User: The target is an ABM domain-containing protein from bacteria.

Target sequence: MFARFTIVQMKMDKMDEAIKLYEDSVVPGAKSQKGFCGIYLFTDRKTGKGYSISLWDSEEDAVANEQSGYYKEQVGKFAEHFSAPPVQEGYEVSVKA

Starting binder: ESPLEREIRRLEARLRELEEIEKEIPPDDPRARYEVRYQIYWLEYVIARLEAKSPDAGPEERREKLESAEDDFMAYKEEYRREEAEERRRRGQ

Computed backbone of the complex, before any changes:
Amino acid sequence: MFARFTIVQMKMDKMDEAIKLYEDSVVPGAKSQKGFCGIYLFTDRKTGKGYSISLWDSEEDAVANEQSGYYKEQVGKFAEHFSAPPVQEGYEVSVKA
Amino acid sequence: ESPLEREIRRLEARLRELEEIEKEIPPDDPRARYEVRYQIYWLEYVIARLEAKSPDAGPEERREKLESAEDDFMAYKEEYRREEAEERRRRGQ
């Protein structure tokens, strides 16, 4: 199992809009992709910091999702909501409970 | 100045900061270079998207610029992923 982290700094006045867009667009798209295991959005409303964490059967499945036309479209939708460039990291899930 | 124009100007200022940071990265720190360049490509893509929304945009020229910036970002993102995966293998032996 593989975790994709997208670490973001949201504009404070656009957080609710970004969270709604994530729920309405990102979540359904990710759920339709091969190897999807789960997705979470964590936010700190005091700072605007957020973590988007998606879980996949394999790194290959996460990569295939990131190369999809759907993913490219999602990246574009969030361009105006961030106050800094996003940082992406990838990790093996060593323990799940 | 419109909110759109103000945001573009802000992002262009950040882009210039990253370009100066890139010049200071030592040749023996390729990881730091990849990280800064990833952010540079992302900002260029974001700026191109915002410019394409401008009422004053020449639609064909702006569309072509956006498409090029998107392709460059997606290509670099894949290269960055490959480099990160290769580095993990070297460390994990």

Reply: None of these binders has been made or tested, so every structure and binding outcome is a prediction.

User: The first step changes the binder's tryptophan 42 to phenylalanine. Trp42, in helix 2, rests against target Phe82, Pro85 and Pro86. Is binding preserved?

Reply: No, predicted binding falls sharply, and the variant finds no reliable placement on the target. The smaller ring probably covers too little of this hydrophobic loop. The starting design remains the baseline.

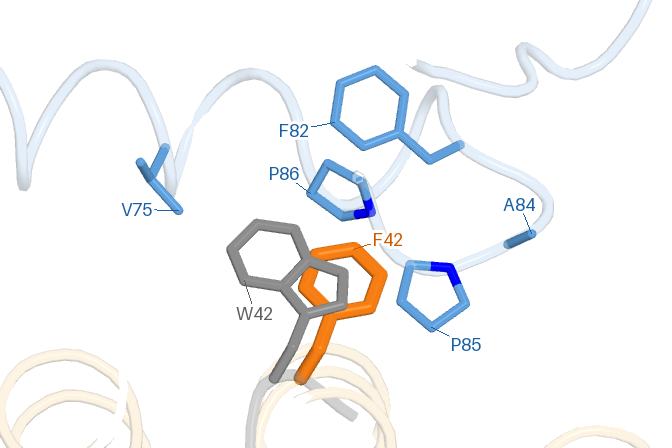
Tryptophan 42 to phenylalanine near target Phe82, Pro85 and Pro86, with the old side chain gray, the new one orange and target residues blue. Each close-up shows one of several predicted models, with close polar atoms joined by dashes; a bond that most other predictions lack is treated as absent in the text.

User: Imagine tyrosine 45 to histidine with arginine 81 to lysine. Tyr45, in helix 2, grazes target Val75 and Gly76, while Arg81, in helix 3, meets target Val63. How would affinity compare?

Reply: Predicted affinity is far lower, so both are dropped. The complex is too uncertain to show new contacts, and either mutation could be responsible.

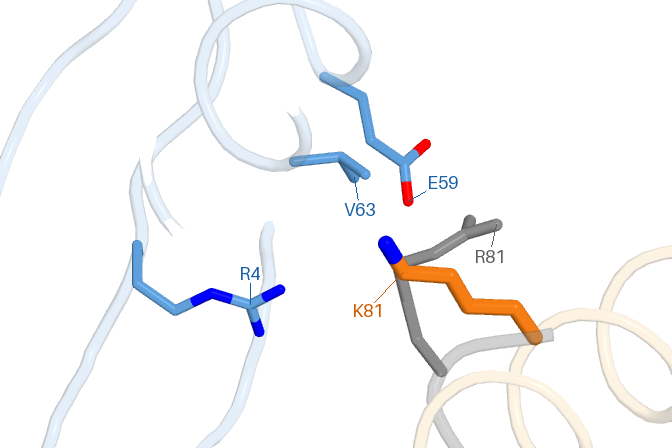
Arginine 81 to lysine, overlaid on the earlier pose near target Arg4, Glu59 and Val63.

User: Briefly, what about serine 2 to threonine with arginine 81 to asparagine? Ser2 sits in a loop without lasting target contact, and Arg81 touches target Val63.

Reply: The pair improves predicted binding and becomes the baseline. Thr2 stays free, while Asn81 lies against target Gln88. Binder Tyr80 now reaches target Val87, and binder Arg88 forms a salt bridge with target Glu89. Helix 3 seems to settle along this target strand, though neither mutation can take sole credit.

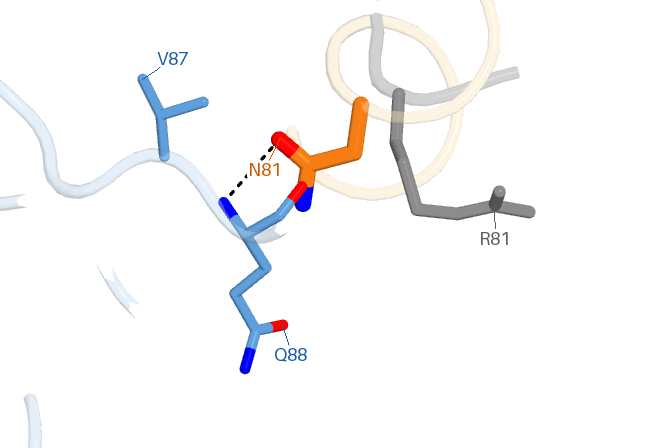
Arginine 81 to asparagine near target Val87 and Gln88, with the old binder overlaid on the new pose.

User: Good or bad for binding: glutamate 7 to lysine with glutamate 70 to aspartate? Glu7, in helix 1, makes a salt bridge with target Lys11, and Glu70, in helix 3, leans on target Lys72.

Reply: Very bad in the prediction, with no dependable binding mode, so neither is kept. Lys7 may repel target Lys11, and the shorter Asp70 may fall short of target Lys72, but the effects can't be separated.

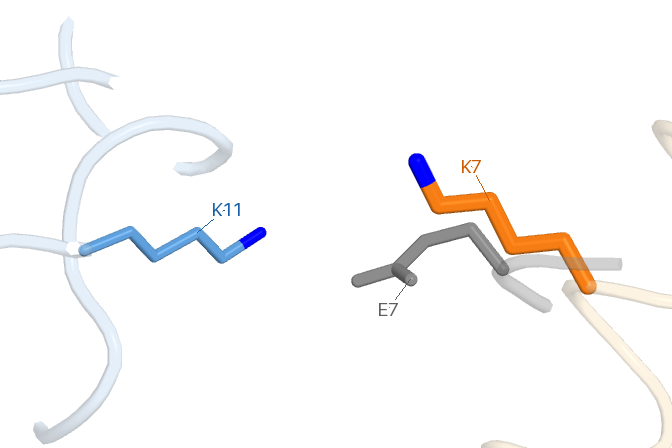
Glutamate 7 to lysine, overlaid on the earlier pose beside target Lys11.

User: In this baseline, Trp42 spans target Val75, Ala79, Phe82, Ala84, Pro85 and Pro86. How does tryptophan 42 to phenylalanine affect the bound state here?

Reply: The modelled bound state is destabilised, and the baseline stands. Phe42 loses target Val75 and Pro86. The binder's Tyr45, Val46 and Arg49 gain contacts with target Gly76, Ala79 and Glu80 respectively, while its Leu50 leaves target Glu80 and its Met74 leaves target Tyr71. That rearrangement apparently cannot compensate for the smaller ring.

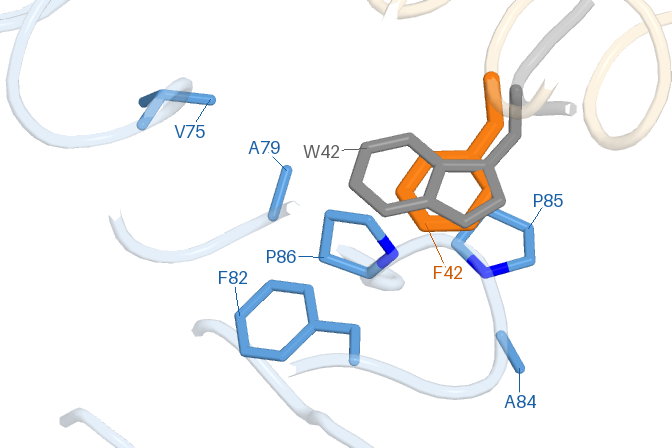
Tryptophan 42 to phenylalanine among target Val75, Ala79, Phe82, Ala84, Pro85 and Pro86.

User: Met74, in the binder's helix 3, lies against target Tyr71, Lys72 and Val75. If we introduce methionine 74 to phenylalanine, should we expect improvement?

Reply: Yes, improvement is expected, and Phe74 joins the baseline. It touches the same residues, although binder Asn81 slips off target Gln88. A rigid aromatic ring plausibly fits this face of the target helix more snugly than flexible methionine.

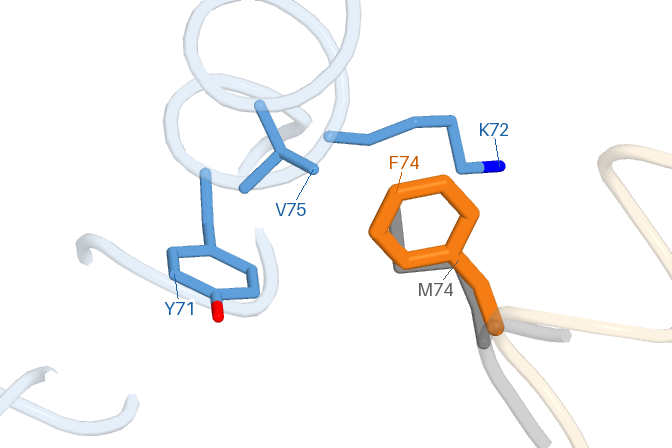
Methionine 74 to phenylalanine beside target Tyr71, Lys72 and Val75.

User: Is binding preserved with tryptophan 42 to isoleucine? Trp42 still covers the target patch from Val75 to Pro86.

Reply: No, predicted binding is greatly reduced, and the mutation is dropped. No convincing complex emerges. Isoleucine is hydrophobic but compact and branched, so it probably cannot replace the broad, flat indole ring.

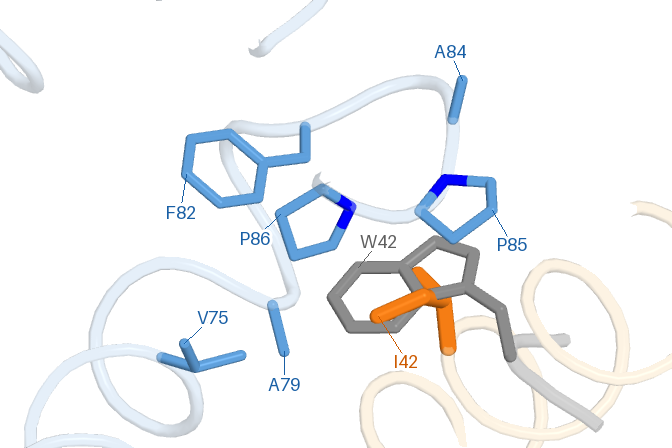
Tryptophan 42 to isoleucine, overlaid on the earlier pose near target Val75, Phe82, Pro85 and Pro86.

User: Suppose the only difference is lysine 53 to arginine. Lys53, in helix 2, forms a salt bridge with target Glu80. How would affinity compare?

Reply: Predicted affinity is roughly unchanged, and the baseline keeps lysine. Arg53 makes the same salt bridge, suggesting that either long, positive side chain serves.

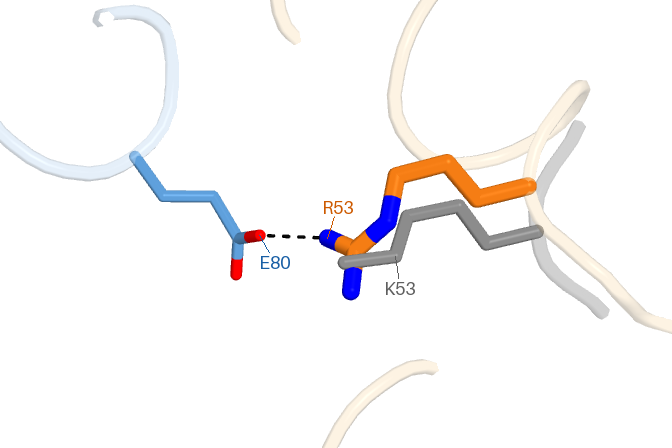
Lysine 53 to arginine beside target Glu80.

User: Val36, in helix 2, has no persistent contact with the target. In short, what does valine 36 to threonine do to binding?

Reply: It improves predicted binding, so Thr36 is carried forward. Threonine is similar in size but more polar, and it makes no lasting target contact either. The contacts don't explain this gain.

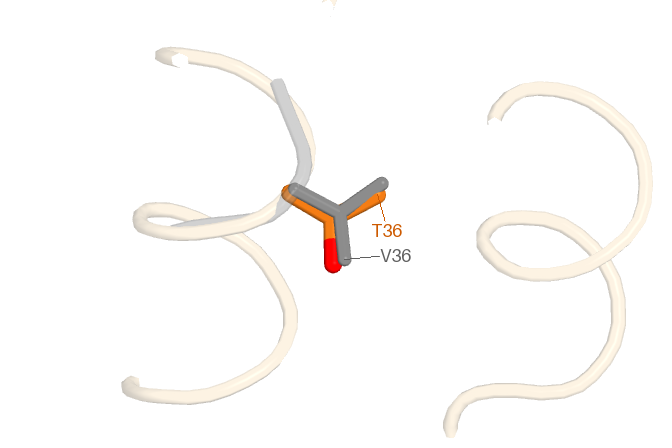
Valine 36 to threonine, with no target residue close enough to draw.

User: Arg49, in helix 2, rests on target Gly76 and hydrogen-bonds to its backbone, while Lys53 pairs with target Glu80. Is arginine 49 to glutamine with lysine 53 to leucine good or bad?

Reply: Very bad for predicted binding, and both are discarded. The binder's placement becomes uncertain. Leucine cannot form the salt bridge, and glutamine may be too short for the hydrogen bond; either loss could matter.

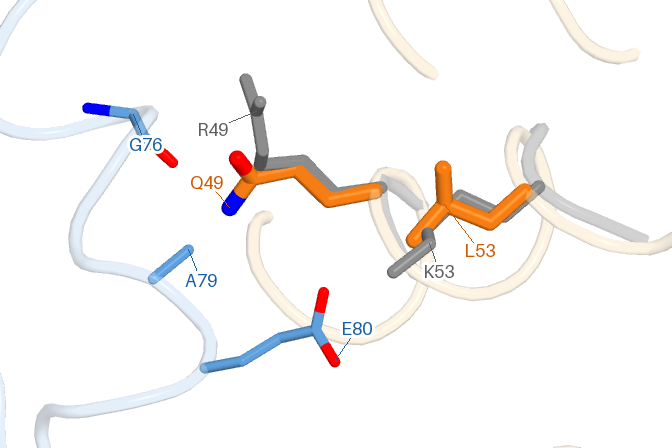
Arginine 49 to glutamine and lysine 53 to leucine, overlaid on the earlier pose near target Gly76, Ala79 and Glu80.

User: Tyr38, in helix 2, lies against target Pro85 and hydrogen-bonds to the backbone of target Pro86. How would you characterise the effect of tyrosine 38 to leucine?

Reply: The modelled bound state is strongly destabilised, so the baseline holds. Leu38 only brushes target Pro86. Binder Lys77 now presses against target Gln88, and binder Tyr80 loses target Val87. In this setting, giving up the ring and its hydrogen bond seems to disturb the fit nearby.

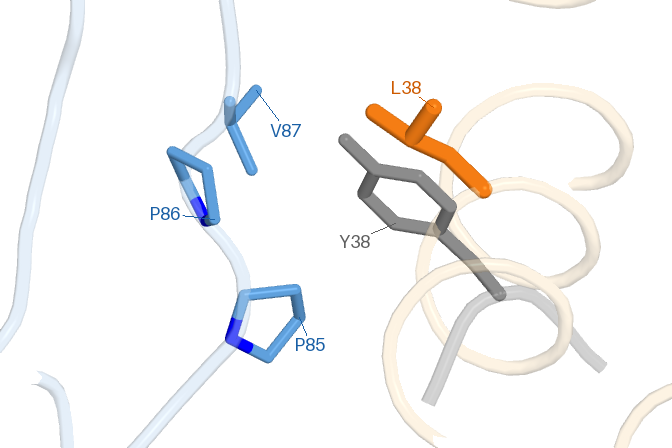
Tyrosine 38 to leucine near target Pro85, Pro86 and Val87.

User: Should we expect improvement from glutamate 35 to tyrosine with tryptophan 42 to phenylalanine? Glu35, in helix 2, has no stable target contact, and Trp42 covers its usual hydrophobic patch.

Reply: No, a decline is expected, and neither is kept. Tyr35 just skims target Ala84 and Pro85, and Phe42 again misses target Val75 and Pro86. Helix 2 gains contacts through Tyr38, Tyr45 and Arg49, but in helix 3 Glu70, Phe73 and Phe74 lose target Lys72, Pro85 and Tyr71 respectively. The added ring apparently doesn't make up for the missing tryptophan.

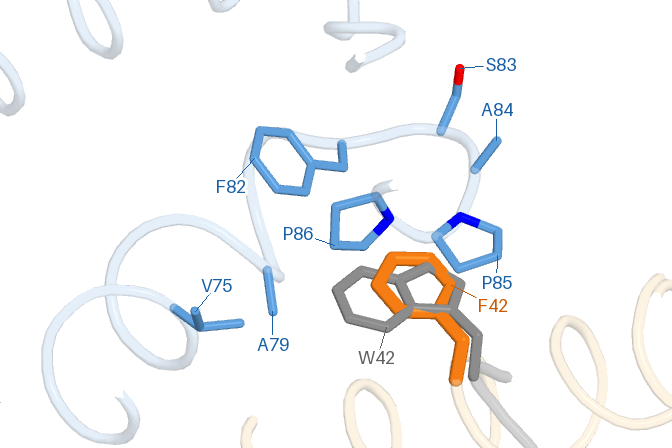
Tryptophan 42 to phenylalanine near target Val75, Ala79, Phe82 and Pro86.

User: Does binding survive lysine 53 to tyrosine, at the salt bridge with target Glu80?

Reply: No, predicted binding drops steeply, with no trustworthy pose, and Lys53 stays. Since arginine is tolerated, the likely cause is the lost positive charge, though the ring's bulk could contribute.

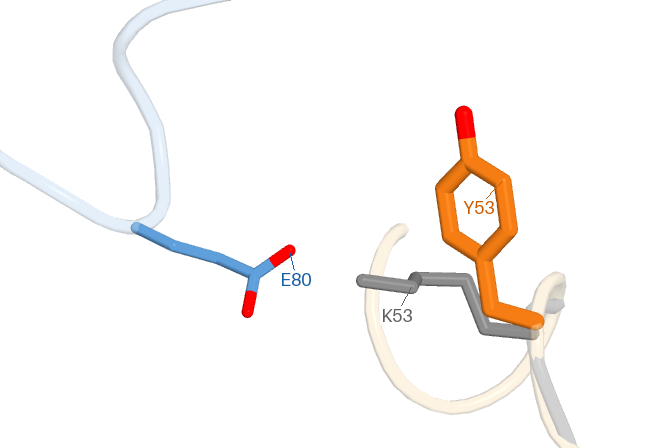
Lysine 53 to tyrosine, overlaid on the earlier pose beside target Glu80.

User: Picture tryptophan 42 to isoleucine together with lysine 53 to tyrosine. The old residues hold the target's hydrophobic patch and its Glu80 respectively. How would affinity compare?

Reply: Predicted affinity is far below the baseline, which stays. The complex is again poorly defined. Each mutation is damaging alone, and nothing suggests that one offsets the other.

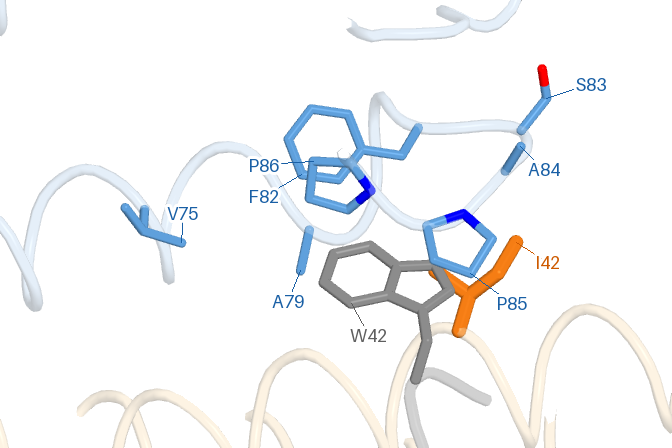
Tryptophan 42 to isoleucine near target Val75, Phe82, Pro85 and Pro86.

User: Briefly, tyrosine 38 to phenylalanine with arginine 49 to phenylalanine? Tyr38 touches target Pro85 and bonds to the backbone of target Pro86, and Arg49 bonds to that of target Gly76.

Reply: The pair severely impairs predicted binding and is dropped. No credible pose remains. Phenylalanine's side chain can supply neither hydrogen bond, which may be the cause, but the share of each mutation is unknown.

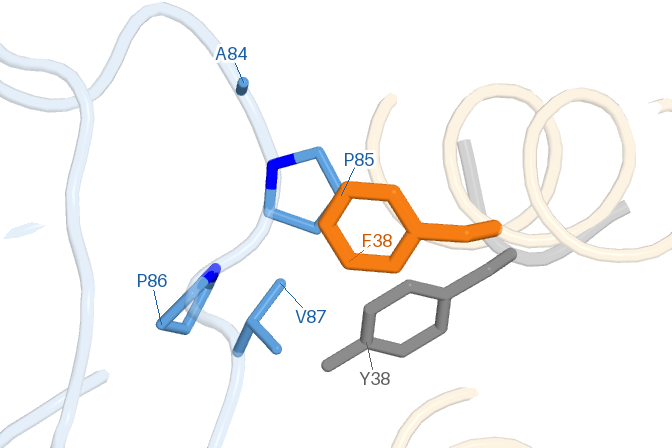
Tyrosine 38 to phenylalanine, overlaid on the earlier pose near target Ala84, Pro85, Pro86 and Val87.

User: With Phe74 and Thr36 in place, Trp42 still reaches from target Val75 and Ala79 to the loop prolines. Is tryptophan 42 to phenylalanine alone good or bad now?

Reply: Very bad, by prediction, so Trp42 stays. Phe42 keeps target Phe82, Ala84, Pro85 and Pro86 but loses target Val75 and Ala79. Phenylalanine seems too small to span the target's helix and loop fully.

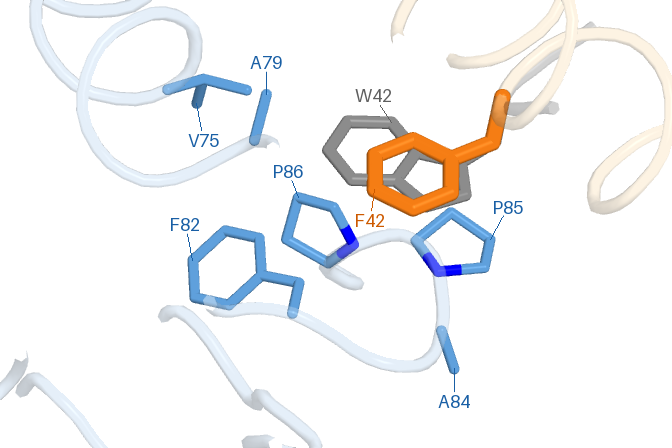
Tryptophan 42 to phenylalanine between target Val75 and Ala79 and the Phe82 to Pro86 loop.

User: How does the bound state respond to tyrosine 38 to leucine with lysine 77 to serine? Tyr38 contacts target Pro85 and Pro86. Lys77, in helix 3, lies against target Tyr71 and hydrogen-bonds to target Gln88.

Reply: The modelled bound state is stabilised, and both enter the baseline. Leu38 sits against target Pro85, and Ser77 lightly touches target Pro86. Binder Asp71 gains a salt bridge with target Lys72, binder Phe73 meets target Pro86, and binder Asn81 hydrogen-bonds to the backbone of target Gln88. Leu38 alone is harmful, so serine turns the result around, perhaps by letting helix 3 settle closer. Whether Ser77 would help without Leu38 is unknown.

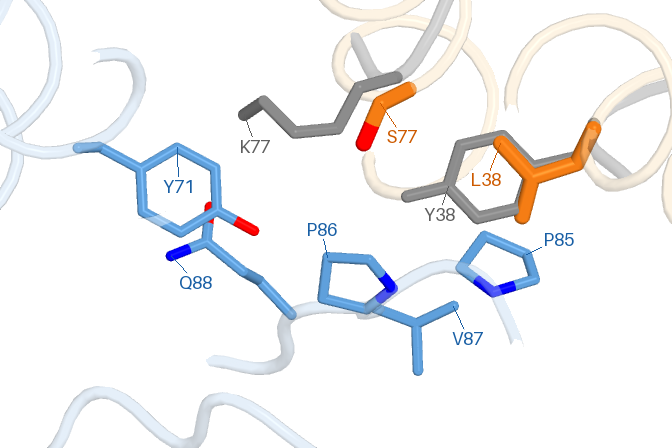
Tyrosine 38 to leucine and lysine 77 to serine near target Tyr71, Pro85, Pro86 and Gln88.

User: Glu86, in the binder's helix 3, has no regular target contact. Should we expect improvement from glutamate 86 to alanine?

Reply: No meaningful change is expected, and the baseline keeps glutamate. Ala86 doesn't engage the target either, which probably explains the indifference.

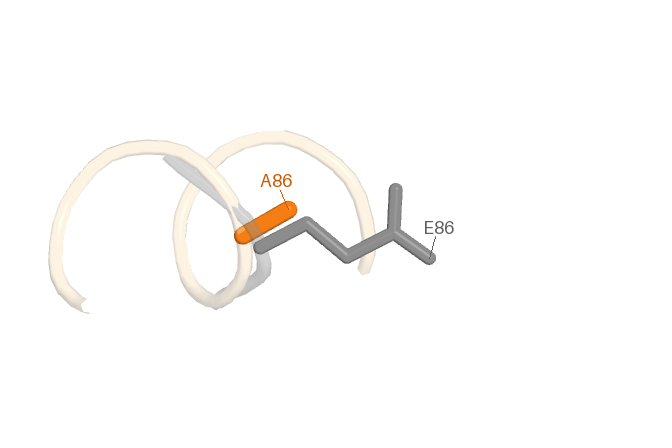
Glutamate 86 to alanine, with no target residue near enough to show.

User: Which design is best overall, and what does this target want?

Reply: The best carries Thr2, Thr36, Leu38, Phe74, Ser77 and Asn81. It is predicted to bind far better than the start, with a confidently modelled interface.

Final sequence: ETPLEREIRRLEARLRELEEIEKEIPPDDPRARYETRLQIYWLEYVIARLEAKSPDAGPEERREKLESAEDDFFAYSEEYNREEAEERRRRGQ

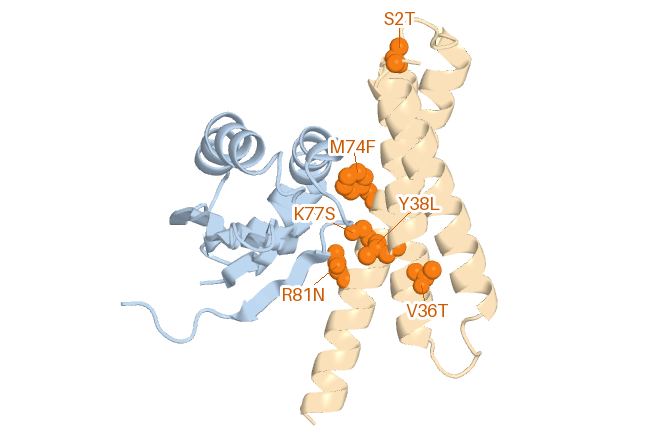
The final complex, with the target pale blue, the binder pale orange and side chains that differ from the start as orange spheres.

The predictions favor tryptophan at binder position 42, spanning the target's hydrophobic patch from Val75 to Pro86, with binder Leu38, Gln39 and Phe73 around the prolines. They also favor phenylalanine at 74, against target Tyr71, Lys72 and Val75.

Around this core, they favor lysine or arginine at 53 for target Glu80. The best design also keeps Arg49 for the backbone of target Gly76, and acidic Glu7, Glu70 and Asp71 near target Lys11 and Lys72, though none is varied alone. Its Tyr80, Asn81 and Arg88 line the target strand from Val87 to Glu89.

The predictions argue against smaller side chains at 42, uncharged ones at 53, and leucine at 38 while the long Lys77 remains.